A histidine on a loop, with a second histidine on the adjoining strand, was the most distinctive residue of this site on (S)-2-haloacid dehalogenase from an Acetobacteraceae bacterium. Exposed leucines and charged side chains surrounded the pair.

Target sequence: MPQRPHAVICDVIGTLFPLDPLRAGLAGLGLPPAALEAWWAEALRDSFALAATGRFRPLRDMLETALDSLCRQYQVASEAPARRALLDGIATLPPAADAAACLDALLQSGIHAHVLTNGSAALTETMLRHARLRDSLGLVLSAEEIGLAKPREEAYRHAVQRTGIAPRRLVLVSAHPWDVHGAKAAGLMAAYVRRGQPFPPTLLPPDVEAEQLRDVAAVLAGLRG

Starting minibinder: MKSPEDLLEDKQLDKFYRMIYKQIAERAKKWAEESDPEDRKRFLELAAELERLIDAKDYASLHKVKIEFVKFAREVDEKRDQ

This is the structural model for those sequences.
């Protein structure tokens, strides 16, 4: 049984803020329903290639390049301003319906909540304030600060260093299996938010998992301390 | 009797809590700067209480004040959207 954590570091894009609302914008560019997953997978694949070779580029650059590539793949003519507007829409994504309930549950249980993102700190601050979640969160930590994207160990160690919390009492909360794997490989605890997607057996397994964010918060709050 | 390693961990955790609550106090002051006089007064009261409790190392009371701050900030934010 894992010990009750002192704090969580939440993933932001795709976890606190699901990506599904972006489908309408992709459809408006003429892209098919599956384009969202393909877009994100291409951007992440390239981000991982950079990280694997000790390099870094801002997430916006990776997403913009992947979007342009996808438009060309589907032979869809799109104007640069329309693509930029879609990317700008990330700043105002609605949070997961239970994100506030999740953070409130952690707050009531005395577990401090922070974020760790591959996105910029500035974008993340904007997203959290727009969603009225900012004051429920402590540190906004970005992999840009160290120039190595998650799942590099250095990104998670940055969170350990900035919080001063031992890795075994710091839990990464994420809906992304690769992020859970990265945190586990770095020696942190990890909690997986399933949302109907089973955890792949090829990656290091989470310490806890549940279907939704609020359920993960409840599991963590119930751990013995 | 705690080991030297356990005592070091406790000192690091204390430093972390002090850092977090100082940041919350600064956020309350930021809210005060952006608020009308009545709400400003309340944010400044919360910031001062946080700072006092940090010095006293009263983490249970700090946590209660944090809960109050989050609730009040949300209420003020909702008023602005109306």

Every structure and binding outcome here was computed, and none was measured.

The binder's first helix lay across those target histidines, H112 and H114, and reached target R168. Its third helix ran over target L107 toward R132. Mutations always refer to the binder, and each mutant was built on the current lead, initially the starting design.

## Mutant 1

The status of H63T+V70T+R74E was predicted affinity far below the current lead's, with no reliable pose. All three positions lay on the third helix. H63 and V70 had rested on target L107, while R74 had formed a salt bridge with target D104. Glutamate would likely repel that aspartate, and threonines offer the leucine less nonpolar surface.

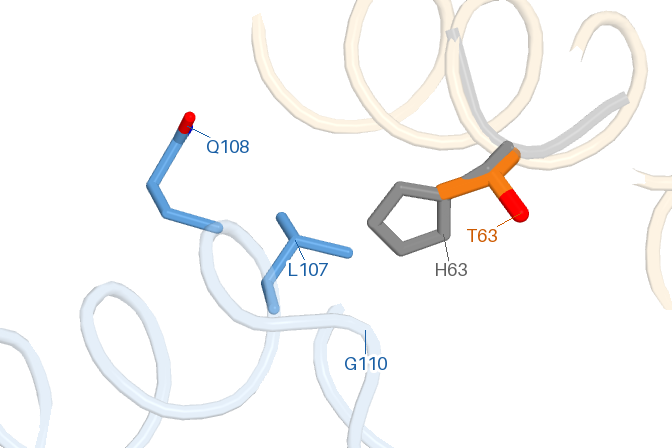
H63T overlaid on the earlier pose near target L107, Q108 and G110, with the old side chain gray, the new orange and target residues blue. Here and below, any dashes link polar atoms that lie close in one sampled model; the text counts only contacts that most of the models share.

## Mutant 2

Judged against the current lead, L13F+Y17R+D81N conferred greatly diminished predicted binding. L13 and Y17 had leaned on target H6 and H112, and D81 had paired with target R132. Asparagine lacks the charge for that pairing, but without a trustworthy pose no cause could be singled out.

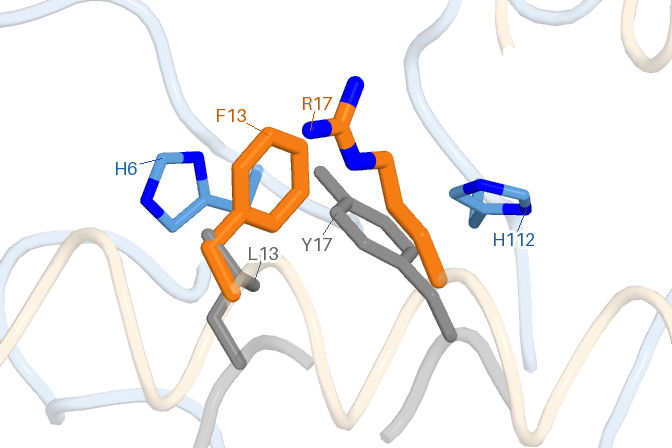
L13F and Y17R beside target H6 and H112.

## Mutant 3

What E9N+D77N did was reduce predicted binding. Binder E9 and D77, at opposite ends of the interface, had formed salt bridges with target R168 and R132. N9 touched target A166 instead, and N77 kept only packing against R132. Binder D6 took up R168, apparently without making up for the lost charges.

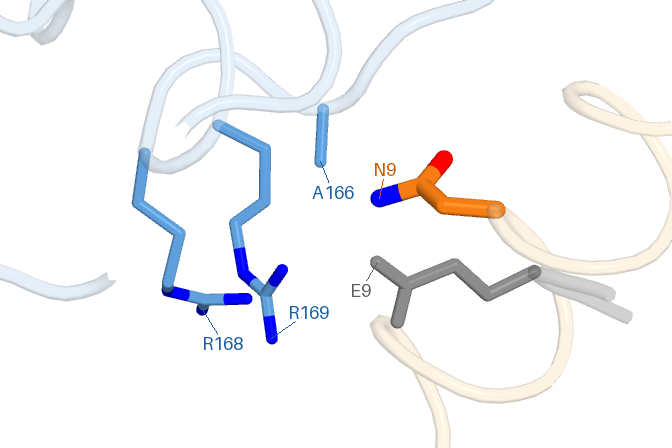
E9N near target A166, R168 and R169.

## Mutant 4

For E9R+Q12M, predicted affinity fell sharply, and no dependable pose emerged. Q12 had only grazed target G164, so it had little contact to lose. Arginine at position 9 put a positive charge where glutamate had paired with target R168, making repulsion the likelier explanation.

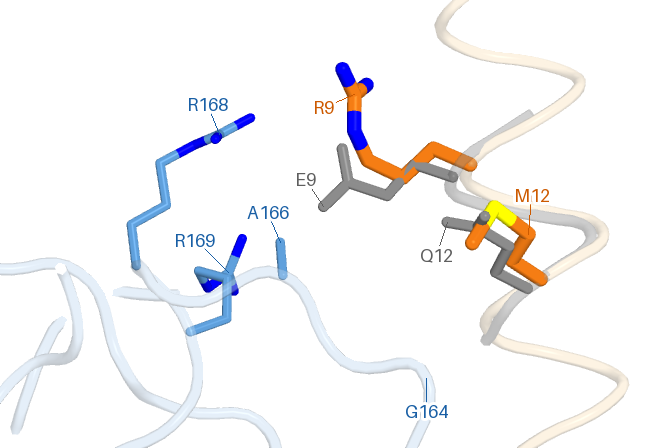
E9R and Q12M overlaid on the earlier pose near target G164, A166, R168 and R169.

## Mutant 5

Against the current lead, R27Y+I67V gave far weaker modelled binding and an uncertain placement. R27, on the first helix, had formed a salt bridge with target D135 despite the nearby positive R134. I67 had covered target L107 and Q108. Tyrosine lacks the charge and valine is smaller, so either could have mattered.

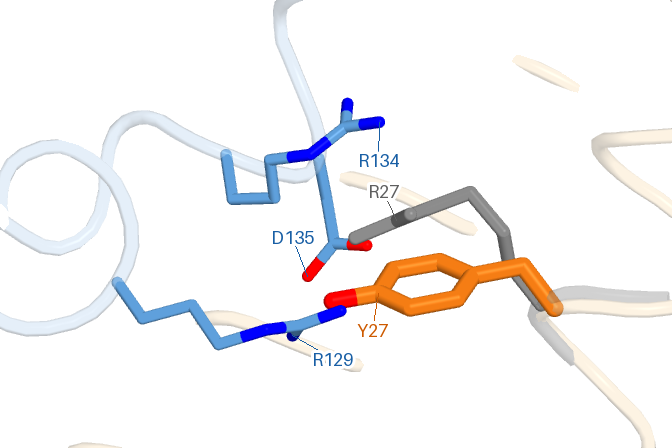
R27Y overlaid on the earlier pose near target R129, R134 and D135.

## Mutant 6

W31H+V70N cut predicted binding severely, leaving no credible pose. W31 had hydrogen-bonded to target D135, a bond the shorter histidine might not reach. V70 had sat against target L107, and a polar amide is generally a poor partner for leucine.

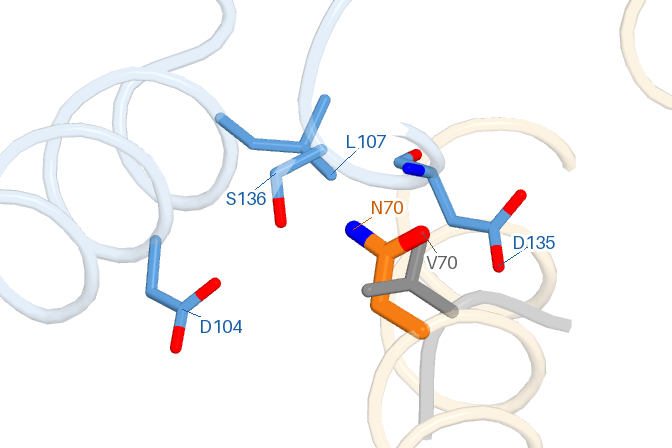
V70N among target D104, L107, D135 and S136.

## Mutant 7

The status of Y17M+D77N was a large drop in predicted affinity. The pair removed an aromatic ring from target H112 and a negative charge from target R132. No firm pose showed what the replacements did, and the starting design remained the current lead.

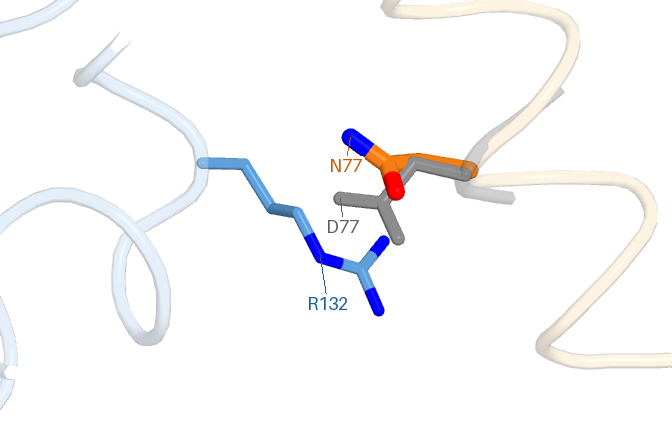
D77N beside target R132.

## Mutant 8

Judged against the current lead, F16Y+Y21R+R27L conferred much poorer predicted binding, without a settled pose. F16 had nestled among target H112, H114, T163 and I165, where an extra hydroxyl might not fit. The mutant also gave up Y21's ring against target H112 and R27's salt bridge to target D135.

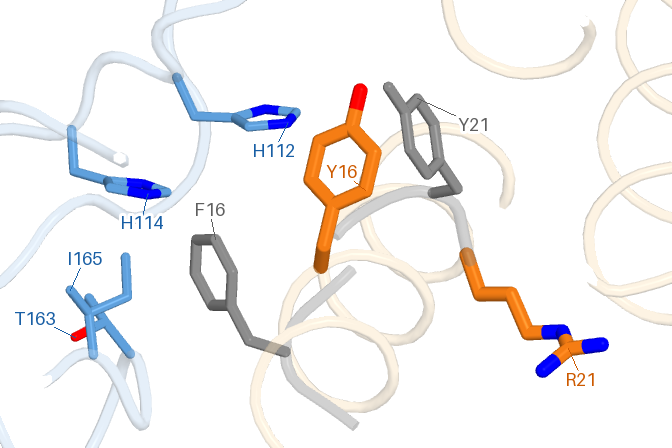
F16Y and Y21R overlaid on the earlier pose near target H112, H114, T163 and I165.

## Mutant 9

What K2P+F16H did was boost predicted binding. Position 2, in a loop, made no lasting target contact before or after. H16 lost phenylalanine's contact with target H112 but still packed against H114, T163 and I165, and added a hydrogen bond to the T163 backbone. A ring that could both pack and bond plausibly explained the gain, although it was not tested alone. This mutant became the current lead.

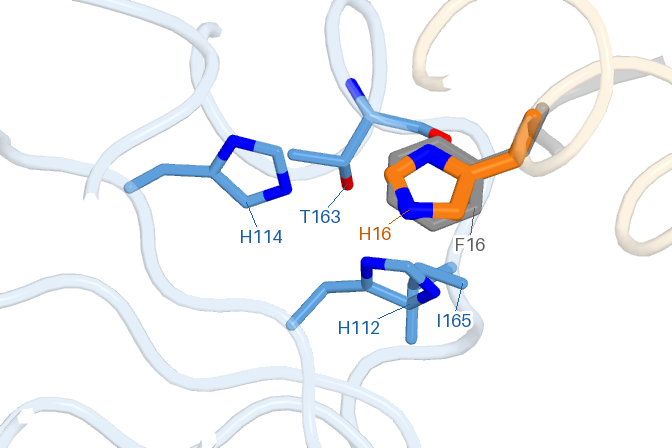
F16H among target H112, H114, T163 and I165.

## Mutant 10

With P2L+R27E+H63N, predicted affinity diminished greatly. R27 had engaged both target D135 and the L137 backbone. E27 found target R129 but lost those bonds and placed its negative charge near D135, probably a bad exchange. N63 retained histidine's hydrogen bond to the target L107 backbone without its packing, and position 2 still had no steady partner.

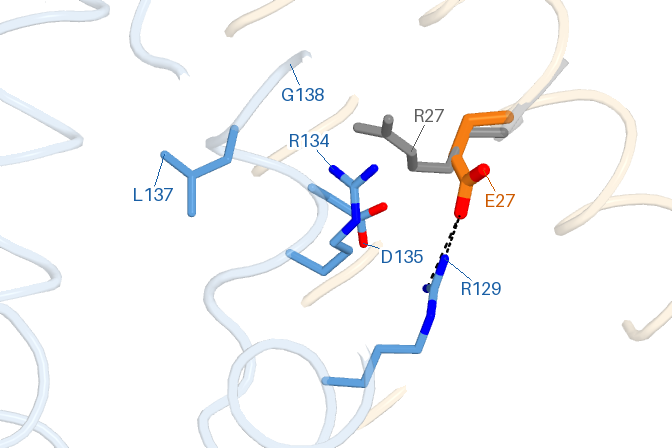
R27E near target R129, R134, D135 and L137.

## Mutant 11

Compared with the current lead, D6E+H63N+K66Q conferred improved predicted binding. Position 6 held no steady contact either way. N63 again kept only the bond to the target L107 backbone, and Q66 stayed on L107 while losing lysine's hydrogen bond to target H112. That histidine instead bonded to binder H16 and Y21 and touched I20, suggesting a better-seated first helix. All three mutations were carried forward.

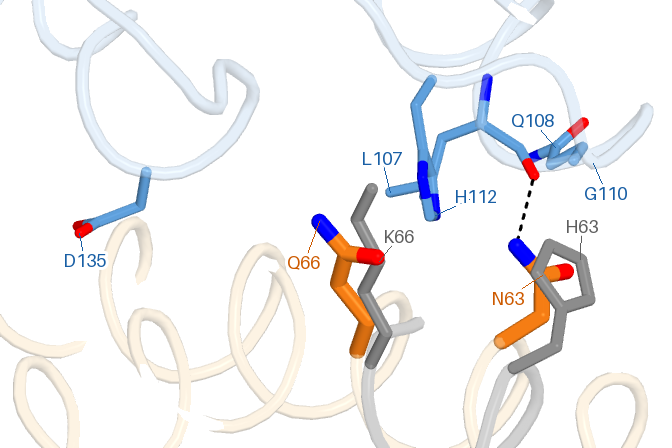
H63N and K66Q near target L107, G110 and H112.

## Mutant 12

P4L+D77A+K79R left predicted binding about as it was. Positions 4 and 79 had no persistent target contacts. A77 still touched target R132 without aspartate's salt bridge, which therefore seemed dispensable here, perhaps because binder D81 also paired with that arginine. The current lead was kept.

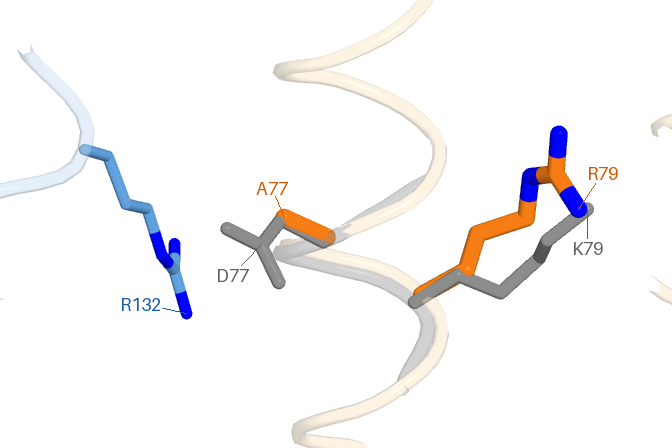
D77A and K79R, with target R132.

## Mutant 13

The status of E9D+Q66F+R74L was much lower predicted affinity, with no convincing pose. Aspartate kept E9's charge but shortened its reach toward target R168. Phenylalanine added bulk where Q66 had met target L107, and leucine could not replace R74's salt bridge to target D104.

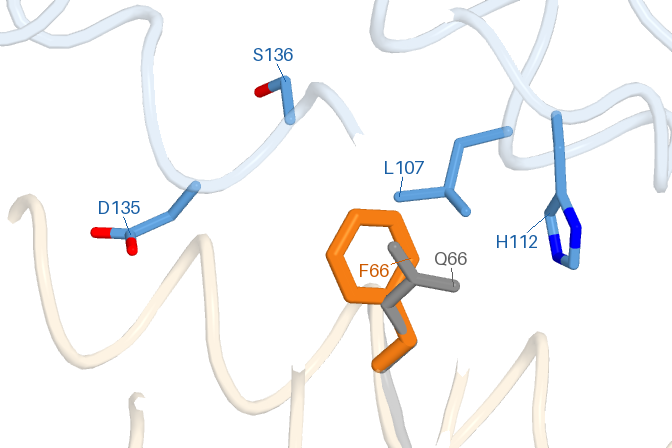
Q66F overlaid on the earlier pose near target L107, H112, D135 and S136.

## Mutant 14

Judged against the current lead, Y17I+R27T+Q66K conferred far weaker predicted binding and an unresolved pose. Isoleucine replaced the ring on target H112, and K66 restored the starting residue beside target L107. Threonine, short and neutral, was unlikely to reproduce R27's bonds to target D135 and L137.

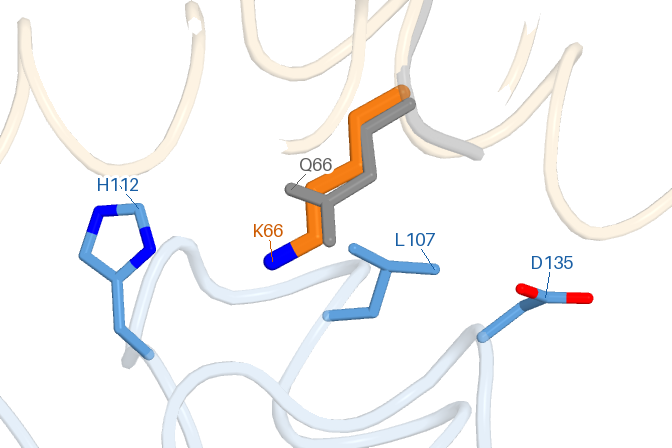
Q66K near target L107, H112 and D135.

## Mutant 15

What M19L+D81W did was reduce predicted binding. L19 only brushed target L139, where methionine had packed, although binder I20 picked up that leucine. W81 lay against target R132 without the former salt bridge. Binder H16 and I20 also lost touch with target H112, so the cost may have been spread across the interface.

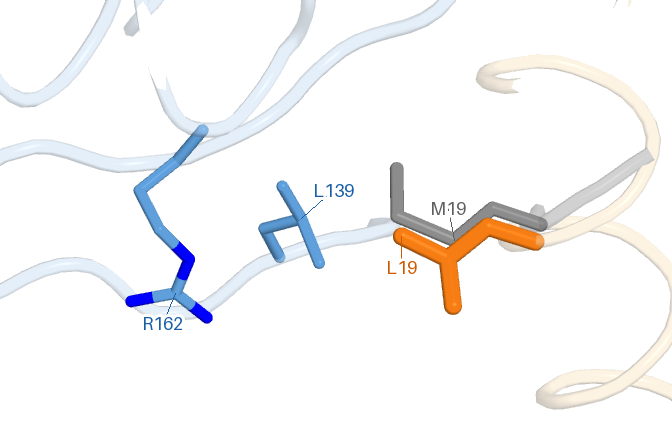
M19L near target L139 and R162.

## Mutant 16

For Y17M+D77N+E78N, predicted affinity improved, and this mutant became the current lead. M17 scarcely reached target H112, N77 kept packing but no salt bridge with target R132, and N78 lost a glancing contact with it. Binder H16 and Y21 lost their hydrogen bonds to H112, and M19 left target L139. Meanwhile binder E5 gained a salt bridge with target R168, and E9 packed against R169, which may have outweighed the losses.

Y17M+D77N had fared very badly in mutant 7. Either E78N or the mutations adopted since then changed the outcome, and the contacts did not show which.

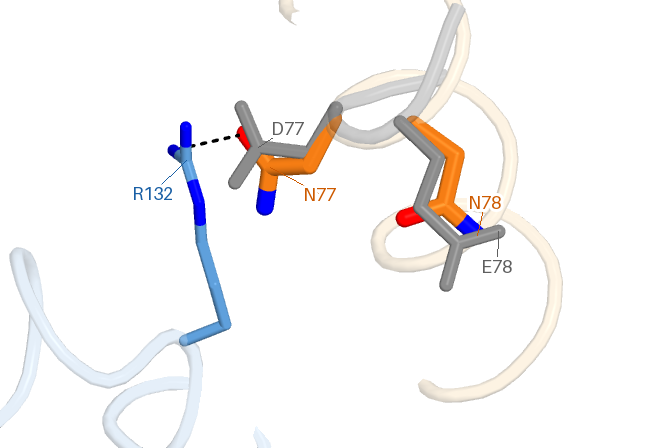
D77N and E78N, with target R132.

## Mutant 17

Against the current lead, H16Q+Q66R+N77G conferred greatly diminished predicted binding. H16 had packed against target H114, T163 and I165 and hydrogen-bonded to H114 and the T163 backbone. Q16 merely touched T163. R66 preserved glutamine's contacts with target L107 and H112, G77 met target R132 through its backbone, and binder E5 lost target R168. Losing the ring at position 16 was the likeliest cause.

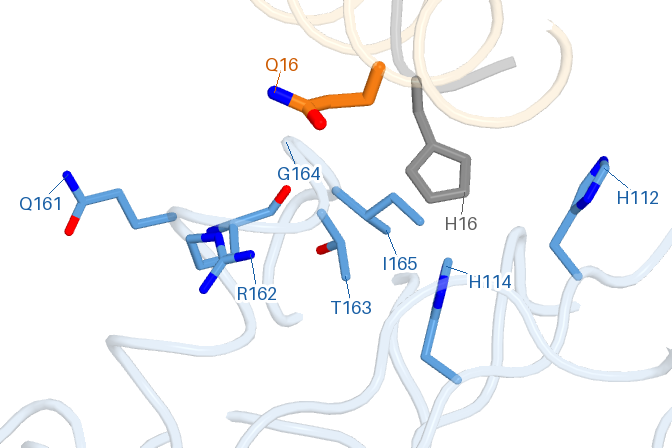
H16Q near target H114, T163 and I165.

## What the predictions favored

Mutant 16 was the best design overall. It carried K2P+D6E+F16H+Y17M+H63N+K66Q+D77N+E78N and was predicted to bind far better than the start, with a confidently modelled interface.

Final sequence: MPSPEELLEDKQLDKHMRMIYKQIAERAKKWAEESDPEDRKRFLELAAELERLIDAKDYASLNKVQIEFVKFAREVNNKRDQ

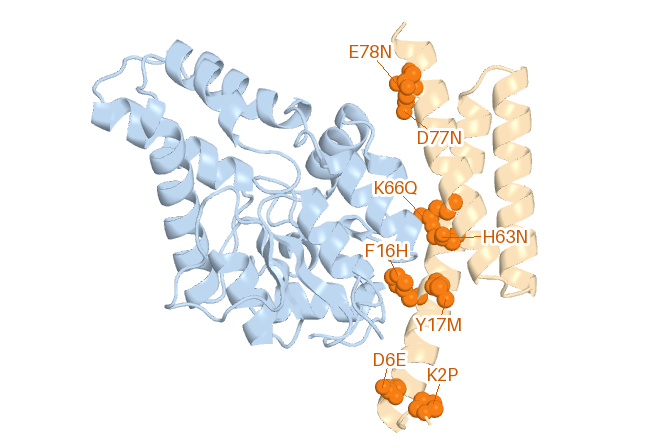
The final complex, with the target pale blue, the binder pale orange and side chains that differ from the start as orange spheres.

Because mutations always came in groups, each preference was an inference. At the centre, the predictions favored a compact, hydrogen-bonding ring at binder position 16, against target H114, T163 and I165, flanked by nonpolar L13 and I20. Over target L107 they favored nonpolar I67 and V70, with amides at 63 and 66 able to bond to its backbone and to target H112.

Around the edge, they favored complementary charges: binder E5 and E9 for target R168, D81 for R132, R27 for D135 and R74 for D104. Position 77 could do without its charge in the later designs. The changes to avoid were reversing or removing the charge at 9, 27, 74 or 81, making position 70 polar, and giving up the ring at 16.